# Editing a minibinder against a cupin domain-containing protein

The target is a cupin domain-containing protein from Phenylobacterium.

Target sequence: MTKLFPLAAALALLAAPAAAQAPPGAIAKPVAVIDTTMSGQPILLPQGPMQVTVTETTLPAGGAIAAHKHPFPRYAHIQEGALEVTNLDTGTVQVLRAGMFAVESRDQWHRAVALDGKPARLLVIDQAPPGQANIVRKPP

Starting binder sequence: MSEEEKKAKKIRDEIIKAMDELIEKFKKLAKDSSTAKVLLGQLEHAKDEVEENAEIFFKKGDFDGLKALFAIYGDAIESYKEQLEEVEK

Predicted complex (target, then binder):
Amino acid sequence: MTKLFPLAAALALLAAPAAAQAPPGAIAKPVAVIDTTMSGQPILLPQGPMQVTVTETTLPAGGAIAAHKHPFPRYAHIQEGALEVTNLDTGTVQVLRAGMFAVESRDQWHRAVALDGKPARLLVIDQAPPGQANIVRKPP
Amino acid sequence: MSEEEKKAKKIRDEIIKAMDELIEKFKKLAKDSSTAKVLLGQLEHAKDEVEENAEIFFKKGDFDGLKALFAIYGDAIESYKEQLEEVEK
């Protein structure tokens, strides 16, 4: 026997009191609370006018990000996959996985590789003086 | 060199050429636009990244990885073209 939902039940939901019908509001789900960079440096904000740049970075499975550094703040949210990040100044190796947020290490050489034979995708936010790409590549 | 490797190197060269053409356009605009200057720096690093990742995949003979890499950077090139149009306004 198939159960039927009467149309009257849907209308009753629409007639609920305003307090019970509170419109769907923004729901704040915490993702991270961070007070140091990945390498443990204090988070220091630069002074003066800034330009905010937002980039989606995608690595194919087996792809890598060559050694580089960021003189100004960079933030990353891992959208897909996982990255192994190697800090070349400290020797620290850390794994960032989908859903994690990072305050990247400031002005320290680092590199990354996509893990698990899967692609990785990140939303990257740079906060730097106007005209600064906030990327310094390590010379070959 | 295999036929697959030859085709992949041709595609890589086409991607690099498209990036170089955009770099030259952003260079002209970067003199008077901080946004163009940022995009220029980002694109120069993207060019280095595609070259280095392609080398990794070529050494492994990983042609599926090369195909994925080229699709990613083809899409990125279209995004840079859209940003170029915005800066040129």

Every structure and every change in binding described here is a computed prediction, not a measurement.

## E52L, F57I and L69V

What happens when binder Glu52 loses its charge while Phe57 and Leu69 shrink?

Prediction: The mutant ranks far worse than the starting design, which remains the running best. Originally, Glu52 forms a salt bridge with target Arg137, Phe57 rests against target Pro60 and Gly62, and Leu69 meets the same proline. The mutant cannot be placed reliably, so its contacts are unknown.

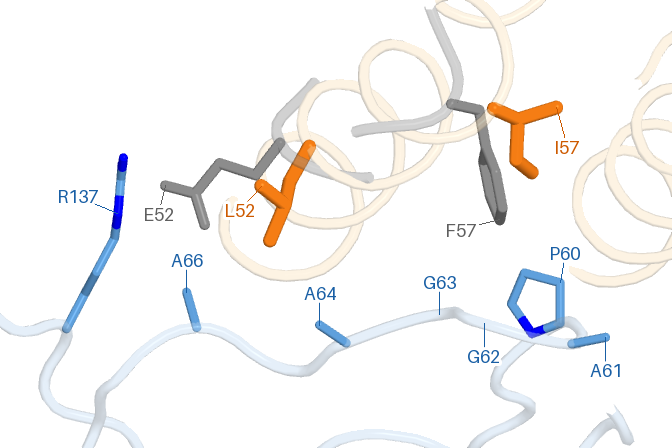
E52L and F57I near target Pro60, Gly62 and Arg137, with old side chains gray, new ones orange and target residues blue. These views use one predicted model apiece and draw its polar contacts as dashes; the text goes by what most predictions agree on, which may be fewer bonds.

## K37N, D48L and F57N

How do two asparagines and a leucine fare along the binder's second helix?

Prediction: Predicted binding is far weaker. The edits remove Lys37, which lies against target Gly131, Asp48, which pairs with target Arg137, and the Phe57 ring. No dependable bound structure emerges to tell these losses apart.

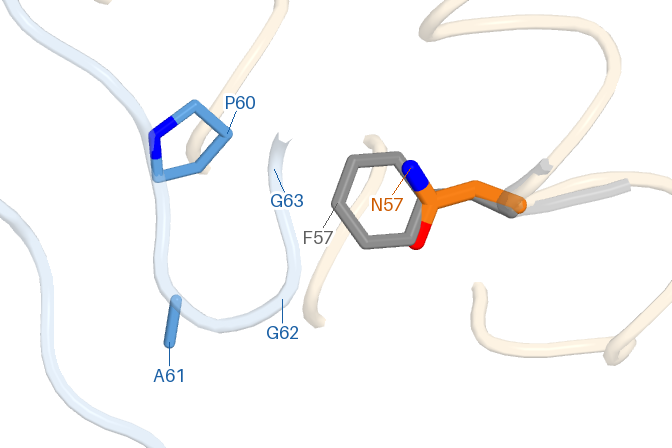
F57N, overlaid on the earlier design's pose, beside target Pro60 to Gly63.

## E52I, I56N and I72V

What if binder position 52 turns hydrophobic, 56 turns polar and 72 gets shorter?

Prediction: The combination is predicted to be neutral and is not kept. Ile52 gives up the salt bridge to target Arg137, Asn56 loses a marginal contact, and Val72 holds target Thr58 but releases Pro60. These lost contacts seem dispensable, unless the edits offset one another.

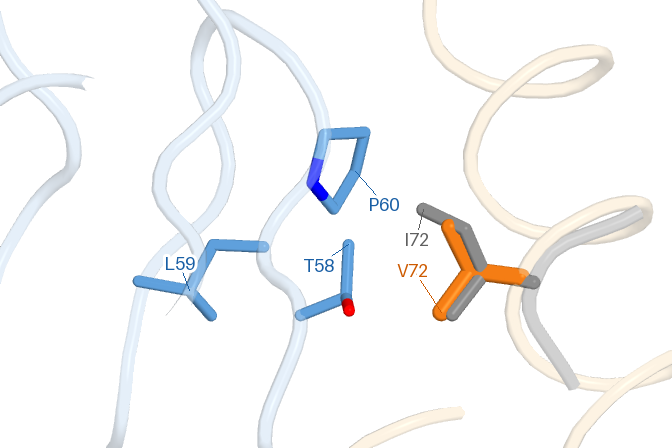
I72V beside target Thr58, Leu59 and Pro60.

## V38H, F57T and L69Y

What comes of adding rings at binder positions 38 and 69 while removing one at 57?

Prediction: This mutant scores far below the running best. Val38 had nestled against target Thr53, Gly131 and Gln132. Histidine might crowd that spot, or the other edits might spoil packing around target Pro60, but the modelled complex is too uncertain to say.

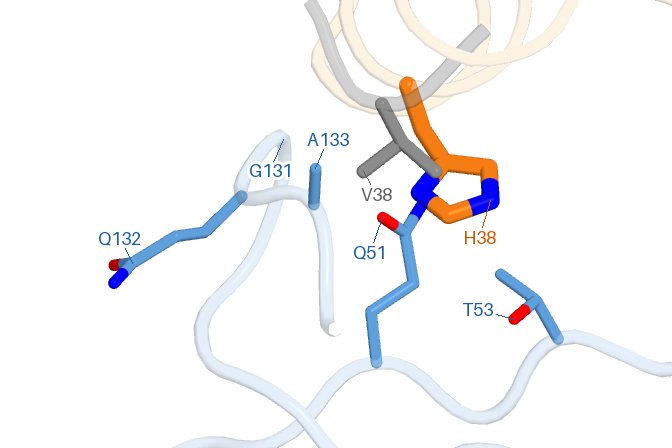
V38H among target Gln51, Thr53, Gly131 and Gln132.

## V38T and H45N

How do small polar side chains fare at binder positions 38 and 45?

Prediction: Predicted binding is far stronger, and this mutant becomes the running best. Threonine is about valine's size but adds a hydroxyl, and Thr38 hydrogen-bonds to target Gln51 and the backbone of Gly131 and Gln132. Asn45 keeps histidine's contact with target Ile135 and trades packing against Arg137 for a hydrogen bond. Binder Gln42 also loses its bond to target Thr55 and settles against Ala133. The new polar pairings probably help, though neither edit is tested alone.

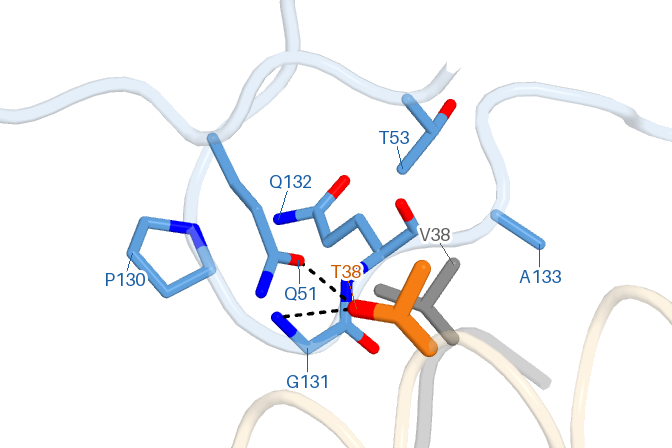
V38T among target Gln51, Gly131 and Gln132.

## Q42Y

What does tyrosine do in place of binder Gln42?

Prediction: The mutant ranks better, and Q42Y is carried forward. Where glutamine leaned on target Ala133, tyrosine spans Thr53, Ala133 and Ile135 and hydrogen-bonds to target Asp126 and the backbone of Asn134. A broad ring with a polar tip appears to suit this mixed surface.

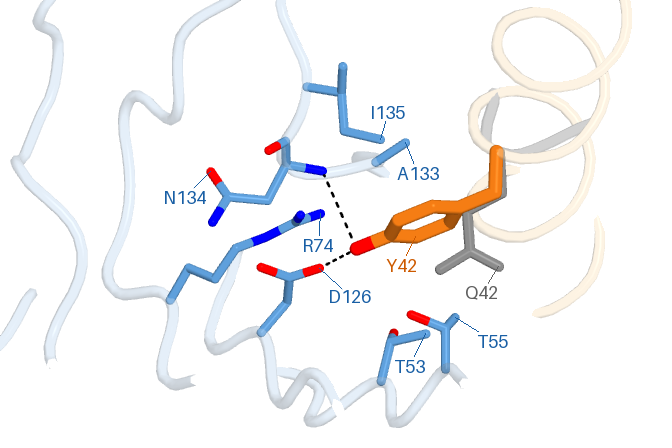
Q42Y among target Thr53, Asp126, Ala133, Asn134 and Ile135.

## E49R and I72L

What follows a charge reversal at binder position 49 and altered branching at 72?

Prediction: The pair is predicted to be strongly deleterious. Glu49 had grazed target Ile65 and Arg137, while Ile72 lay against target Thr58 and Pro60. Repulsion between the new arginine and target Arg137 is plausible, but there is no trustworthy pose to check.

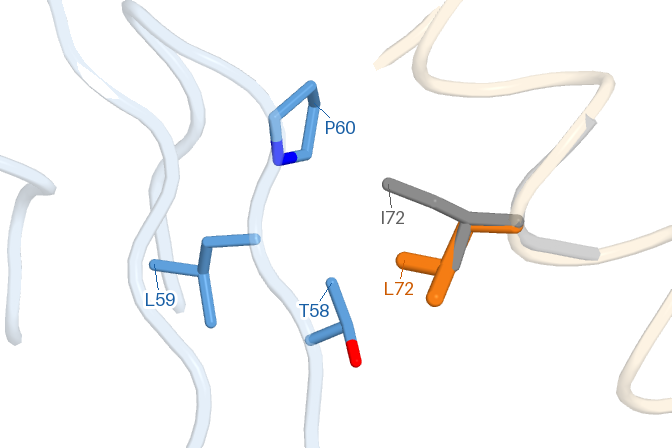
I72L, overlaid on the earlier design's pose, beside target Thr58 to Pro60.

## E52D and F57R

Suppose the binder's acid at 52 shortens and Phe57 becomes arginine: what then?

Prediction: The mutant ranks far worse. Asp52 preserves the salt bridge to target Arg137. Arg57 hydrogen-bonds to the backbone of target Ala61 but abandons the packing against Pro60 and Gly62, which is the likelier cause.

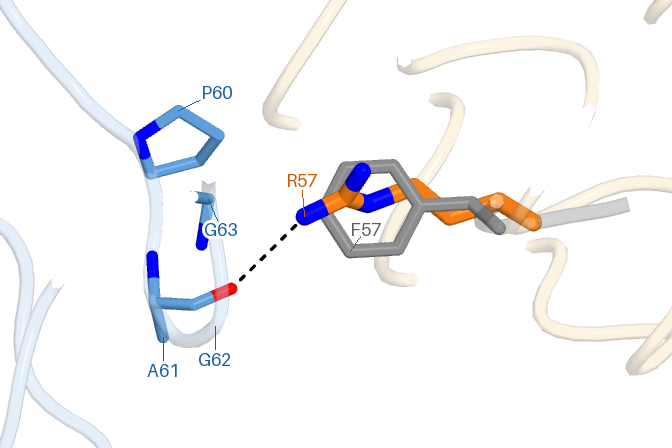
F57R beside target Pro60, Ala61 and Gly62.

## F57N, G65M and L69I

What happens when bulk leaves binder position 57 and arrives at 65, with isoleucine at 69?

Prediction: The result scores far below the running best. Met65, on the third helix, takes over Phe57's contacts with target Pro60 and Gly62, while Asn57 disengages and Ile69 only skims the proline. The binder shifts, losing Asp48's salt bridge to target Arg137 and Asn53's hydrogen bond to the backbone of target Ala64. Covering the loop from another position apparently is not enough here.

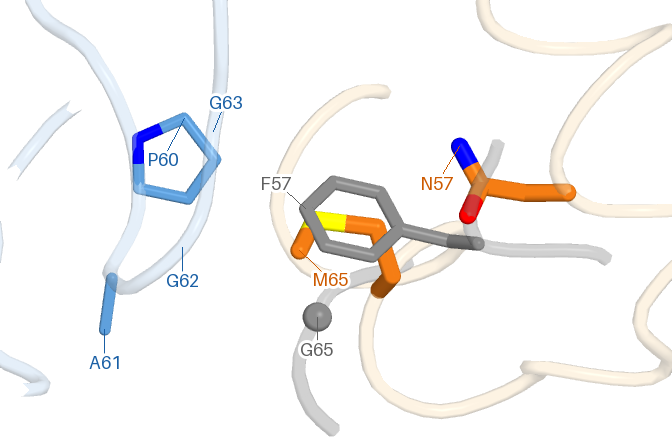
F57N and G65M beside target Pro60 to Gly63.

## Y73G

Does binder Tyr73, which has no lasting target contact, matter?

Prediction: Predicted binding is weaker with glycine. Neither residue engages the target, and other positions even gain contacts, so the interface does not explain the drop. Flexible glycine may destabilize the third helix.

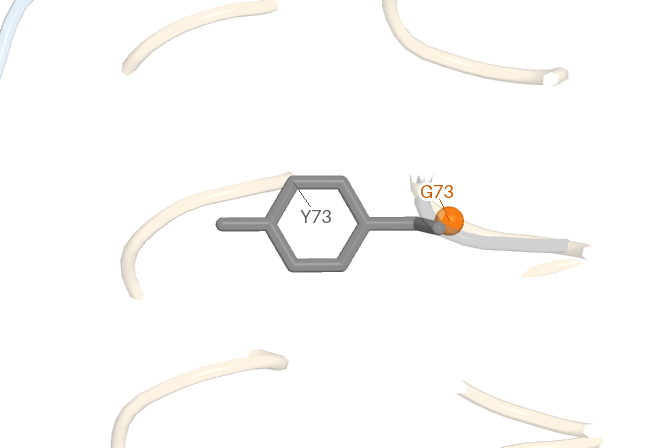
Y73G, with no target residue near enough to draw.

## K37I, G41L and I72V

How does the binder respond to hydrophobic residues at 37 and 41, with valine at 72?

Prediction: It ranks far worse. Ile37 keeps lysine's contact with target Gly131, and Val72 again releases target Pro60. Leu41 presses against target Gln132 and Ala133, where glycine hardly reached, while binder Thr38 loses its packing against target Gly131 and its bond to Gln132. The added bulk may disturb that network.

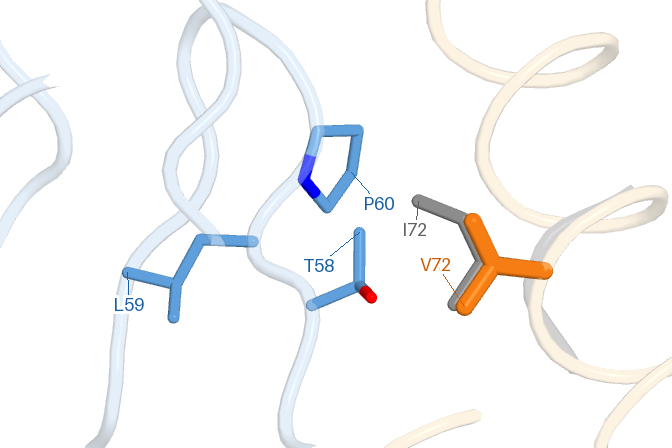
I72V near target Thr58 and Pro60.

## E52F and L69F

What do phenylalanines bring to binder positions 52 and 69?

Prediction: Together they are predicted to be deleterious. Phe52 exchanges the salt bridge to target Arg137 for contact with Ala64 and Ala66, and Phe69 meets target Pro60 as leucine did. Binder Glu49 picks up a bridge to that arginine, so the contacts leave the decline unexplained.

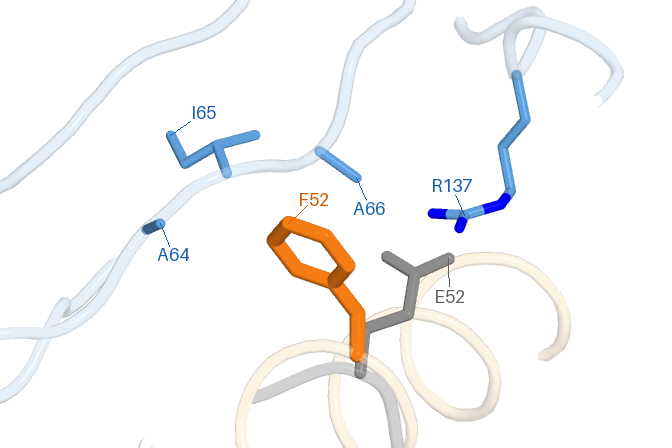
E52F near target Ala64, Ala66 and Arg137.

## T38L, E52M and I56F

What if the binder's second helix becomes more hydrophobic?

Prediction: Modelled binding is far weaker. Leu38 fits against target Gln51, Thr53, Gly131 and Gln132 but lacks threonine's hydrogen bonds. Met52 leaves target Arg137 for Ala66, and Phe56 stays peripheral. Binder Tyr42 and Asn53 also lose their bonds to the target backbone, suggesting that packing poorly replaces these polar links.

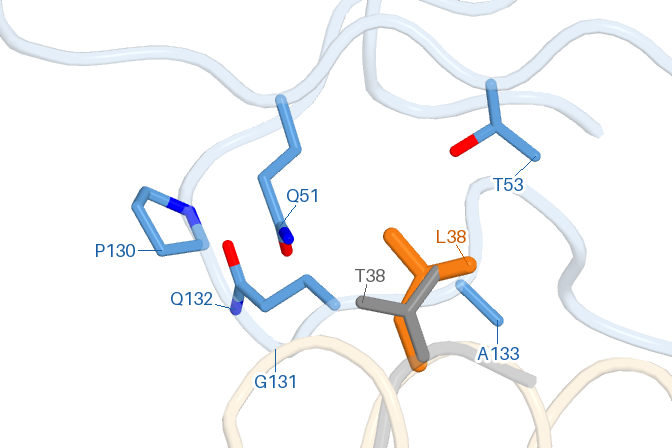
T38L among target Gln51, Thr53, Gly131 and Gln132.

## E49G, E52A and F57W

How does a larger ring at binder position 57 combine with removing two acids?

Prediction: The mutant scores far below the running best. Trp57 keeps phenylalanine's contacts and adds target Gly63 and a backbone bond to Ala61. However, neither Gly49 nor Ala52 offers target Arg137 a charge, binder Asn53 loses its hydrogen bond, and binder Asp75 approaches the like-charged target Glu56. Tryptophan's own effect cannot be separated out.

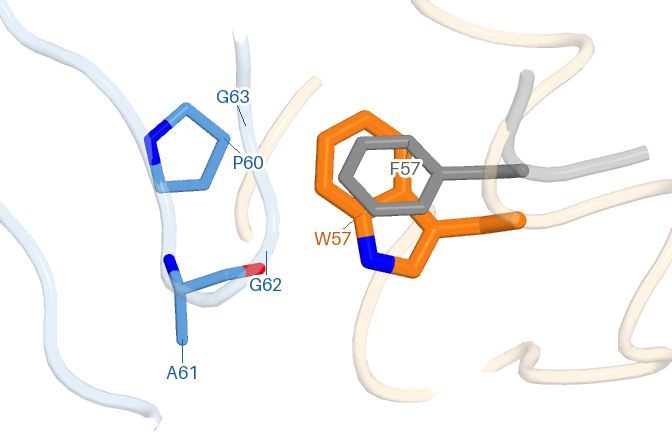
F57W beside target Pro60 to Gly63.

## L69V

What does shortening binder Leu69 do by itself?

Prediction: The mutant ranks worse. Leucine sits against target Pro60, whereas valine scarcely reaches it, so reach probably matters here.

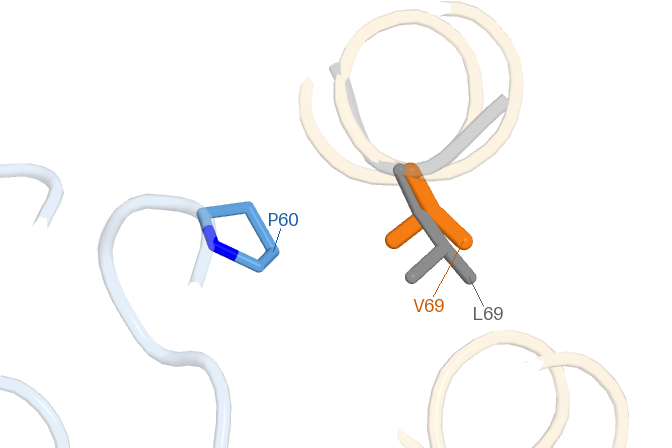
L69V beside target Pro60.

## S34R, E52D and I56M

What about arginine at binder position 34, aspartate at 52 and methionine at 56?

Prediction: The combination is predicted to be beneficial and becomes the running best. Arg34 touches target Pro130 as serine did, Asp52 retains the bridge to target Arg137, and Met56 remains marginal. Binder Tyr42 gains target Thr55, and binder Glu49 engages target Ile65 and Arg137. Those gains also accompany Y73G, so they cannot fully explain the improvement, and no single edit earns the credit.

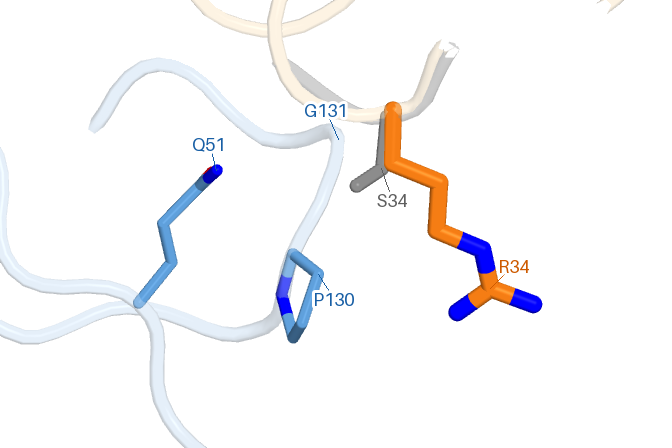
S34R near target Gln51, Pro130 and Gly131.

## What this target wants

The best design overall carries S34R, V38T, Q42Y, H45N, E52D and I56M. It ranks far better than the start, and its interface is confidently predicted.

Final binder sequence: MSEEEKKAKKIRDEIIKAMDELIEKFKKLAKDSRTAKTLLGYLENAKDEVEDNAEMFFKKGDFDGLKALFAIYGDAIESYKEQLEEVEK

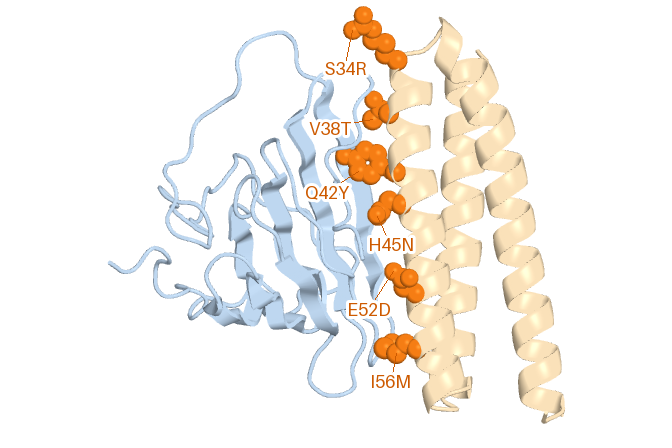
The final complex, with the target pale blue, the binder pale orange and side chains that differ from the start as orange spheres.

On the binder's second helix, the predictions favor side chains that both pack and hydrogen-bond: a small hydroxyl-bearing residue at 38, introduced alongside Asn45, and tyrosine at 42, reaching target Asp126. Acids at binder positions 48, 49 and 52 complement target Arg137, although the one at 52 appears replaceable, and binder Asn53 holds the backbone of target Ala64.

Around target Pro60, the predictions favor hydrophobic packing from binder Phe57, Leu69 and Ile72. Every mutant replacing Phe57 ranks far worse, though always with other edits present. The predictions argue against shortening binder Leu69 or putting glycine at 73 and, less certainly, against bulk at 38 or 41 and positive charge at 49.